The target is a YlbF family regulator from Methanothermobacter, with the sequence: MVIDPRFYKEQVEELGIEGIEIDPSSEEEALRILREVEDAIRNLKRIRYNLHMDMRLIRREYLEKMRDPDIRGDVKRRRALMDERDNLLGPYEGVDRIIDTLLEQLEEASIFLREYAGLEIASTEEW

The starting binder is a nanobody (VHH) of 121 residues: QVQLQESGGGLVQPGSSLRLSCAASGFIIGINGMAWVRQAPGKGPEWVSSISGLDGDTWYATSVKGRFSISRDNPSKTLYLQMNSLRPEDSAVYYCARIHKTGSDFKIIYRGQGTQVTVSS

A model of the two together, with the target as the first chain:
Amino acid sequence: MVIDPRFYKEQVEELGIEGIEIDPSSEEEALRILREVEDAIRNLKRIRYNLHMDMRLIRREYLEKMRDPDIRGDVKRRRALMDERDNLLGPYEGVDRIIDTLLEQLEEASIFLREYAGLEIASTEEW
Amino acid sequence: QVQLQESGGGLVQPGSSLRLSCAASGFIIGINGMAWVRQAPGKGPEWVSSISGLDGDTWYATSVKGRFSISRDNPSKTLYLQMNSLRPEDSAVYYCARIHKTGSDFKIIYRGQGTQVTVSS
């Protein structure tokens, strides 16, 4: 059973990202903001993982429907199922794009805050 | 520091188009509600258009609906107002604003310095 994509959007809204200001006035403040940013990144990645799992379940369900011999041999019915699948996935893809945009901005902020606080920049490629 | 910087205003003839830009910094734009507000000389501020934080839903004042279009480019951290079929009554200083929506109301958290739009023969 998949979760309504509006629920994922609500989870994102509840992270408090709207209120984060990247405006440190000291190394101590930069470290406090960095903790907020890192918590947001971690939670967004968790939400994205669950979102992707639901999208995978939807895709798998439609692959099984398309294996039906009556469907495989009928171009119109196959196309109708693909359109149905795509309409169902659309809202999930929308939330996925929002999360990607937020992660990009937060990761940029993380790099800035680490430099401001005198920390070495960690590689993000191992995530 | 939170900053909003408007640009793209100017002097144009009636019926012309302009695109206003607003560069945002110091906050996460892709989740914050944003708006355009304008103020003509001797008048109070007038809400023009807004865009929601997550959904990108848009709203327009009746006076501009069908002529103006608000949009946002989250990667470049920029808010836009496309203004078409401009009229002399659209002349004003246009402000970009970061907003927080509570129910049917919203509160301006911060606005920029504004950009002047003048529509005159």

The site combines helical surface with a loop. The target's helices present hydrophobic Ile17, Ile98, Leu102 and Leu106 among polar residues such as Lys9, Glu13, Glu18 and Gln105, while the loop contributes Ile20 through Asp23. The nanobody meets them with its complementarity-determining regions (CDRs) and parts of its framework. Numbering runs sequentially along each chain and follows no antibody scheme. All structures and binding outcomes here are computed predictions, and none comes from an experiment.

The first mutant changes Leu54 to Tyr in the binder's CDR2, where leucine rests against target Lys9, Val12, Glu13 and Ile98. Once tyrosine is introduced, the nanobody is predicted to become a far weaker binder. No reliable bound arrangement emerges, perhaps because the rigid, hydroxyl-bearing ring fits poorly where a smaller aliphatic group sat. The starting design remains the running best.

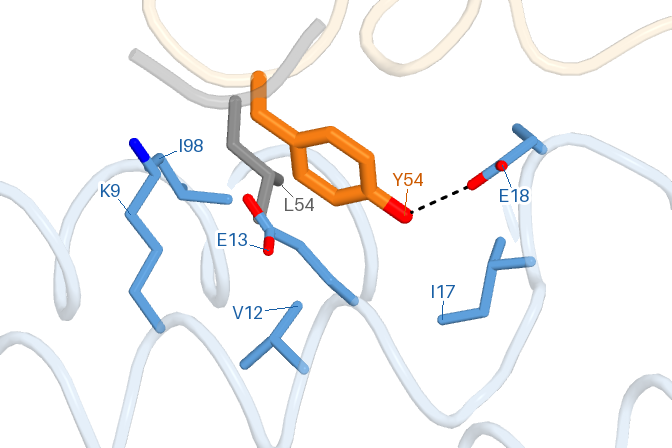
Binder Leu54 to Tyr near target Lys9, Glu13 and Ile98, with the old side chain gray, the new one orange and target residues blue. Dashes in these pictures mark polar contacts in a single prediction; only those that persist from model to model count as bonds in the text.

In CDR1, Gly30 to Ala adds a methyl group to a residue that only grazes target Leu102 and Gln105. Predicted affinity following this mutation turns out much higher. The backbone of Ala30 hydrogen-bonds to target Gln105, and alanine, being less flexible than glycine, probably steadies the loop while adding little bulk. This mutant becomes the running best.

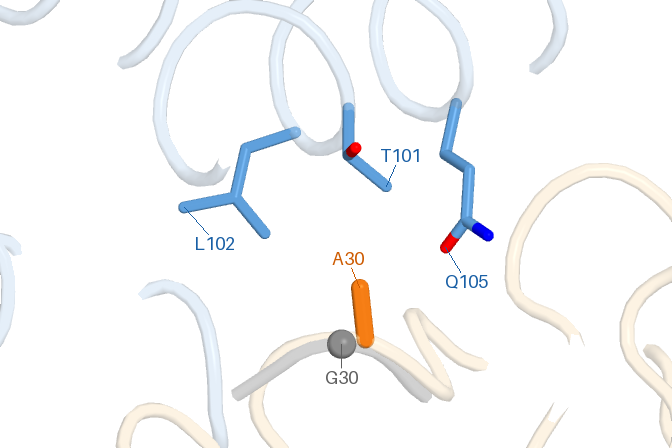
Binder Gly30 to Ala beside target Thr101, Leu102 and Gln105.

Asn32 to Gly removes the side chain of a CDR1 residue that lies against target Glu18 and hydrogen-bonds to its backbone. Computed affinity falls sharply relative to the running best, and the binder cannot be placed on the target with confidence. Losing the amide likely removes an anchor, and glycine may also loosen the loop.

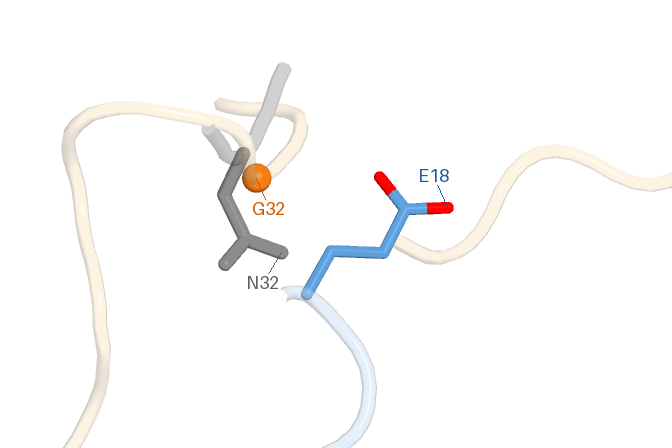
Binder Asn32 to Gly beside target Glu18.

Phe27 to Val shrinks a CDR1 residue that only brushes target Ile20 and Ile22. This mutant is expected to bind far less tightly than the running best. It has no convincing docked position, which such light contacts do not explain. Valine may be too small to support the shape of CDR1.

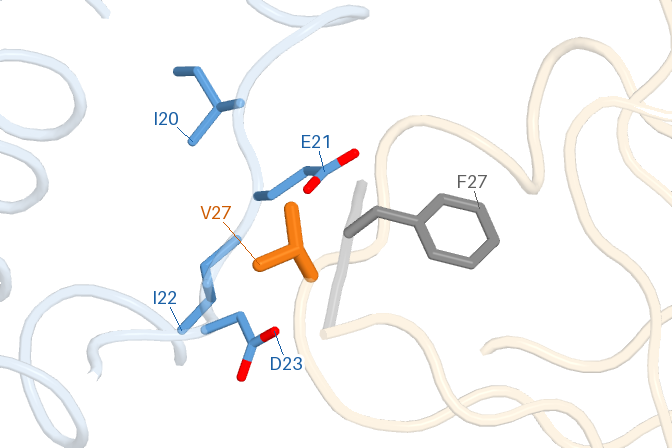
Binder Phe27 to Val, laid onto the earlier design's pose, with target Ile20, Glu21, Ile22 and Asp23.

Asn32 to Tyr puts an aromatic ring in place of the binder amide that bonds to the backbone of target Glu18. The sequence containing it is predicted to bind much more loosely. The modelled complex is uncertain, but the ring is probably too large to sit where asparagine does or to reproduce its hydrogen bond.

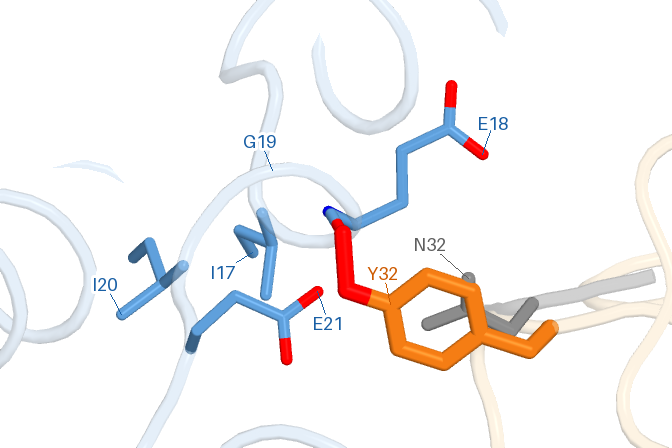
Binder Asn32 to Tyr with target residues Ile17 through Glu21.

Arg98 to Glu reverses a charge in CDR3, where arginine forms a salt bridge with target Glu21 and a hydrogen bond to the backbone of target Glu18. With glutamate in place, the nanobody is expected to become a much weaker binder, and no dependable binding mode is found. Glutamate cannot donate a hydrogen bond to a backbone carbonyl, and this acidic stretch of the target probably repels it.

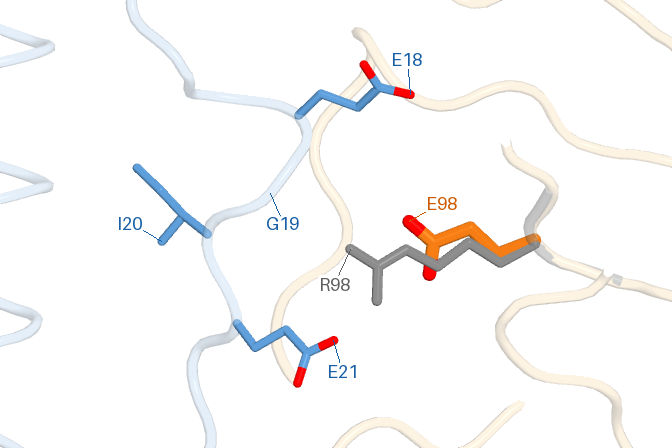
Binder Arg98 to Glu, laid onto the earlier design's pose, with target residues Glu18 through Glu21.

Ile31 to Ala trims a CDR1 side chain that contacts target Ile17, Glu18 and Leu102. Computed affinity following the mutation turns out higher. Ala31 still touches target Ile17 and Glu18, and binder Leu54 now reaches target Leu102. The smaller residue may let CDR1 and CDR2 settle more comfortably against the helices. The mutant, carrying both Ala30 and Ala31, becomes the running best.

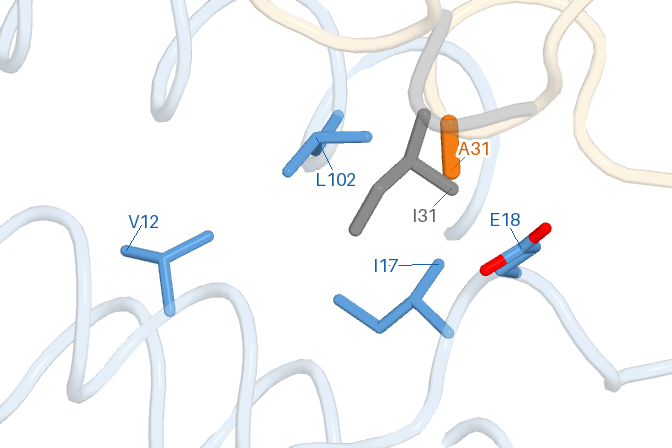
Binder Ile31 to Ala among target Val12, Ile17, Glu18 and Leu102.

Asn32 to Ser places a shorter polar group at the binder position that leans on target Glu18 and bonds to its backbone. Predicted affinity decreases relative to the running best. Ser32 makes only faint contact with that glutamate, and the hydrogen bond is gone. A hydroxyl can donate such a bond, but here it probably falls short of its partner.

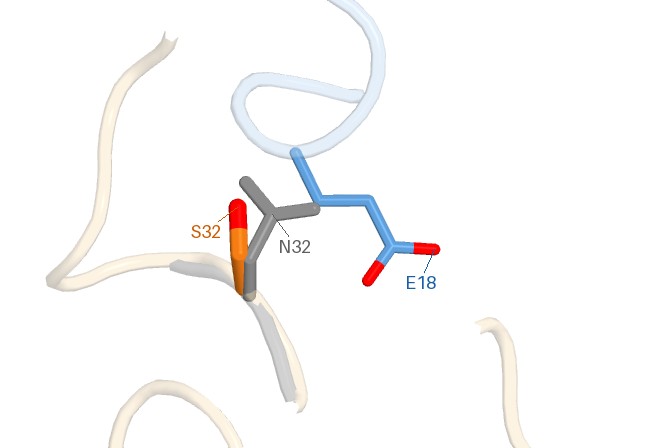
Binder Asn32 to Ser beside target Glu18.

Ile109 to Leu alters a CDR3 residue that has no persistent contact with the target. This mutant is expected to bind about as well as the running best. Leucine also stays clear of the interface, so exchanging these similar hydrophobic side chains likely changes little that the target encounters. The mutation is not carried forward.

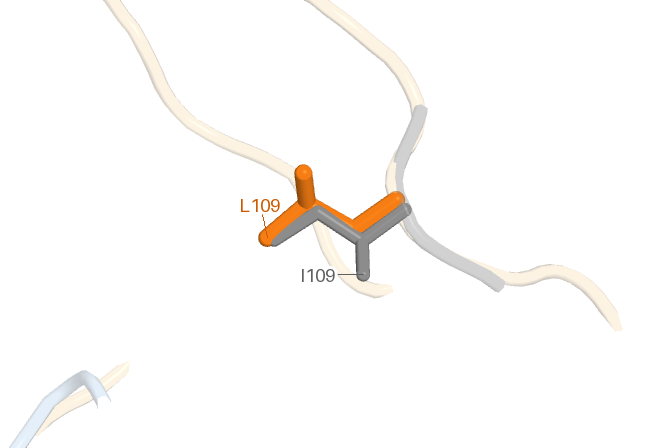
Binder Ile109 to Leu, with no target residue close enough to be drawn.

Gly26 to Val introduces a branched side chain where the CDR1 backbone hydrogen-bonds to the backbone of target Ile22. The resulting sequence is predicted to bind far more loosely, and its placement on the target is unresolved. Backbone pairing requires a close approach, which valine may obstruct. Glycine may also permit a turn that valine cannot easily adopt.

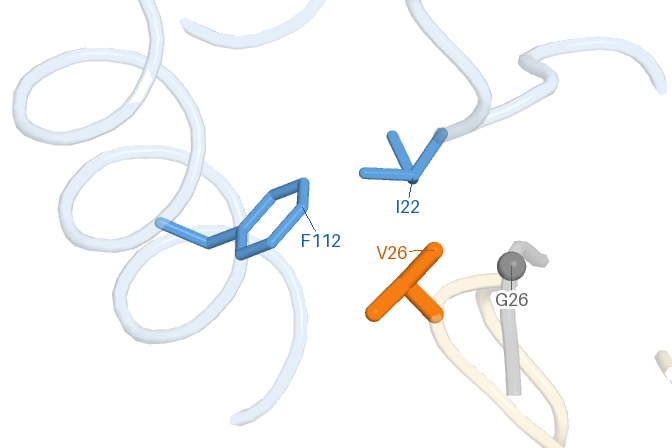
Binder Gly26 to Val near target Ile22 and Phe112.

Ala30 to Asn enlarges the CDR1 residue whose backbone bonds to target Gln105. Once asparagine is introduced, the modelled nanobody becomes a weaker binder. Asn30 presses against target Thr101 and Leu102 and hydrogen-bonds to Gln105, while binder His100 loses its bond to target Glu18. These contacts alone do not settle the cause. A polar amide may be costly to bury beside leucine, or its bulk may shift the loop.

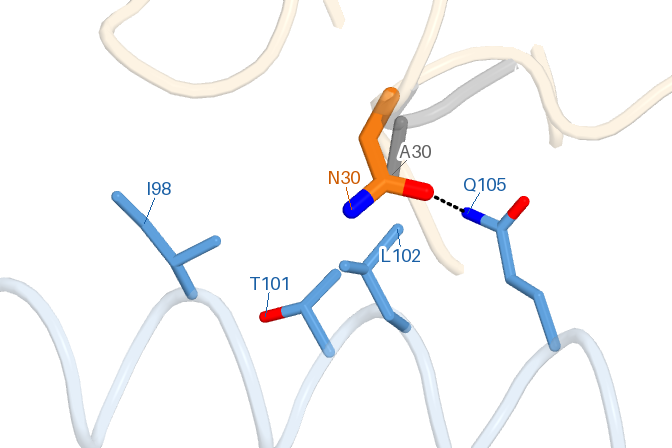
Binder Ala30 to Asn with target Ile98, Thr101, Leu102 and Gln105.

Ile28 to Leu moves the branch point of a CDR1 side chain nestled among target Ile17, Gln105 and Leu106. Predicted affinity following this mutation turns out lower. Leu28 keeps target Gln105 and Leu106 but trades Ile17 for Ile20, and the bond from binder His100 to target Glu18 is again lost. The two isomers are similarly hydrophobic, so this patch appears to select for shape.

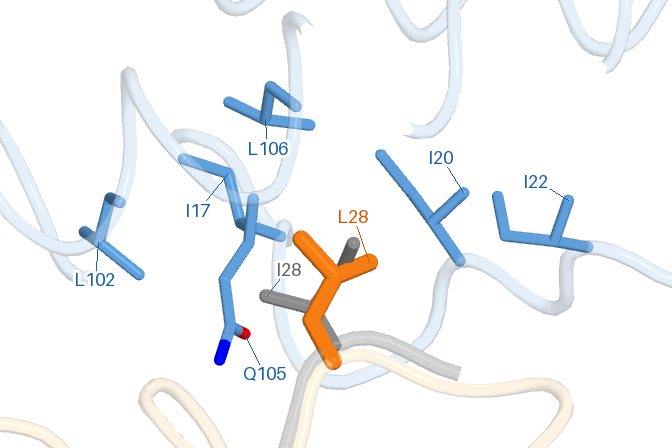
Binder Ile28 to Leu among target Ile17, Ile20, Gln105 and Leu106.

Phe27 to Ile replaces the CDR1 ring that skims target Ile20 and Ile22 with an aliphatic group. Computed affinity roughly matches that of the running best. Ile27 lightly touches target Ile20, and binder Val2 gains contact with target Asp23. An aromatic ring thus seems unnecessary. Isoleucine may supply bulk that valine lacks, although the valine mutant still had Ile31, so the comparison is imperfect. The running best keeps Phe27.

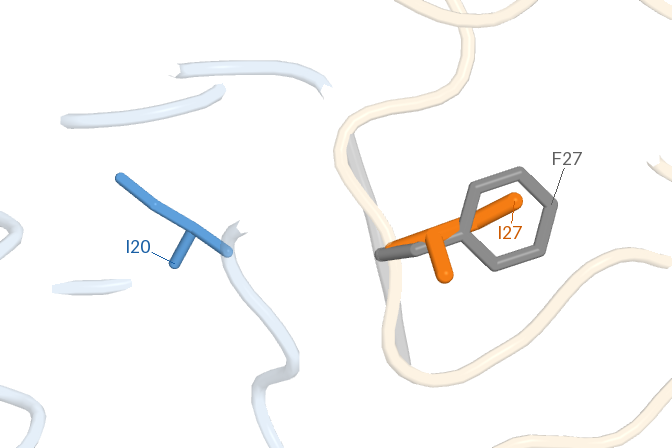
Binder Phe27 to Ile beside target Ile20.

Asn32 to Asp preserves the shape of the binder side chain that bonds to the backbone of target Glu18, but gives it a negative charge. The mutant is expected to bind far less tightly than the running best. Asp32 still lies against target Glu18 but bonds to the backbone of Gly19 instead, and binder Arg98 also loses its bond to the Glu18 backbone. Aspartate lacks the amide's hydrogen-bond donor, and its charge is probably unwelcome among the target's glutamates.

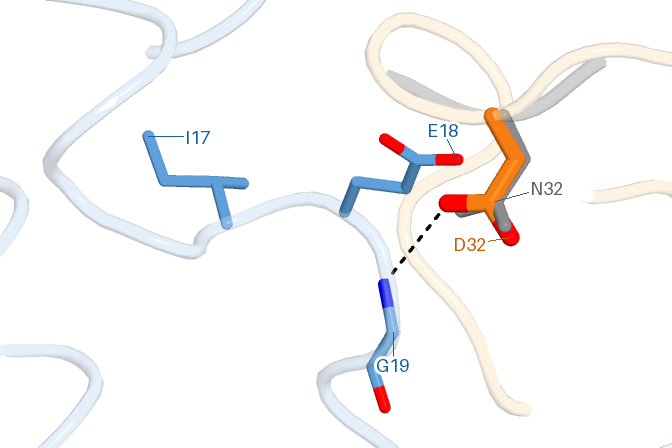
Binder Asn32 to Asp with target Ile17, Glu18 and Gly19.

His100 to Lys changes a CDR3 residue that hydrogen-bonds to target Glu18. The sequence containing lysine is predicted to bind with about the same tightness. Despite its positive charge, Lys100 makes no lasting contact with the target. The histidine's bond therefore seems to contribute little, which also makes its loss a doubtful explanation for the Asn30 and Leu28 outcomes. His100 is retained.

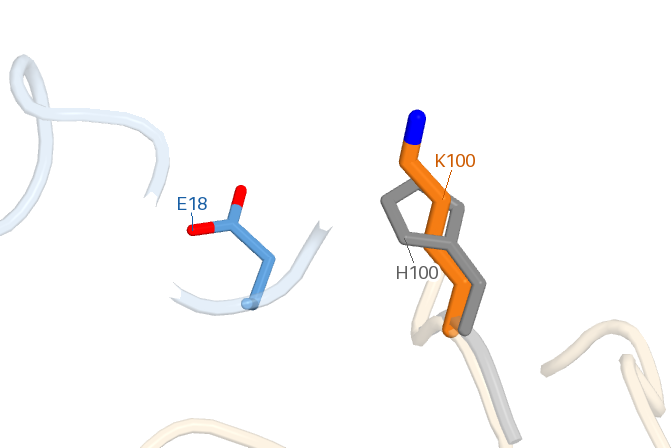
Binder His100 to Lys beside target Glu18.

Leu54 to Asp puts a charge in CDR2, where leucine in the running best contacts target Glu13, Ile98 and Leu102. Once aspartate is introduced, the nanobody is predicted to become a far weaker binder. Asp54 meets target Lys9 in a salt bridge, but it sits close to the negative Glu13 and gives up the contacts with Ile98 and Leu102. The new ion pair probably cannot repay the repulsion and the lost hydrophobic packing.

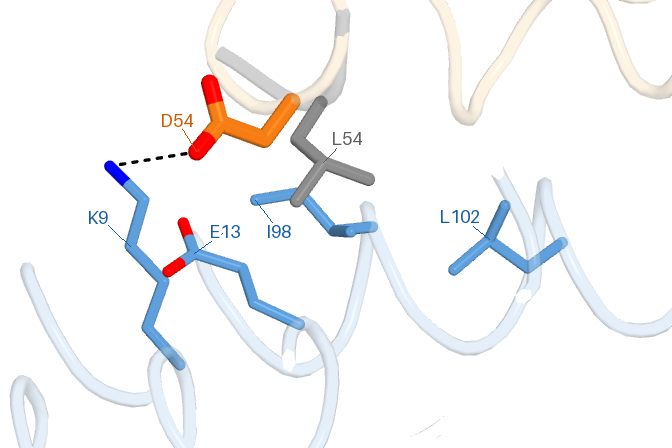
Binder Leu54 to Asp with target Lys9, Glu13, Ile98 and Leu102.

The best design of the series carries Gly30 to Ala and Ile31 to Ala. Its interface is modelled with confidence, and its predicted binding ranks far above that of the starting design.

Its sequence is: QVQLQESGGGLVQPGSSLRLSCAASGFIIAANGMAWVRQAPGKGPEWVSSISGLDGDTWYATSVKGRFSISRDNPSKTLYLQMNSLRPEDSAVYYCARIHKTGSDFKIIYRGQGTQVTVSS

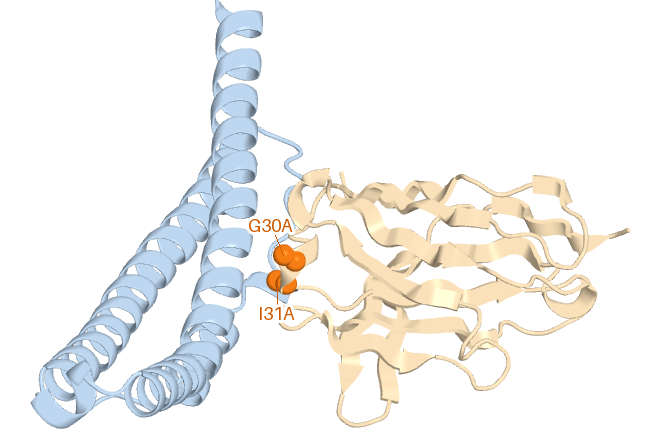
The whole final complex, with the target pale blue, the binder pale orange and the side chains that differ from the start as orange spheres.

Against this target, the predictions favor a closely fitted CDR1. On the binder, this means glycine at 26 for backbone pairing with target Ile22, isoleucine at 28 against target Ile17, Gln105 and Leu106, and compact alanines at 30 and 31. Binder position 32 favors asparagine, whose neutral amide reaches the backbone of target Glu18, over glycine, serine, tyrosine and aspartate.

Outside CDR1, the predictions favor binder Leu54 against target Ile98 and Leu102, and a positive binder Arg98 facing target Glu18 and Glu21. The modelled salt bridges from binder Asp55 to target Lys9 and from binder Lys77 to target Glu108 persist, although no mutant tests their value. The binder has some latitude for isoleucine at 27, lysine at 100 and leucine at 109. The changes to avoid most are negative charge at 32, 54 or 98, tyrosine at 32 or 54, glycine at 32, and valine at 26 or 27.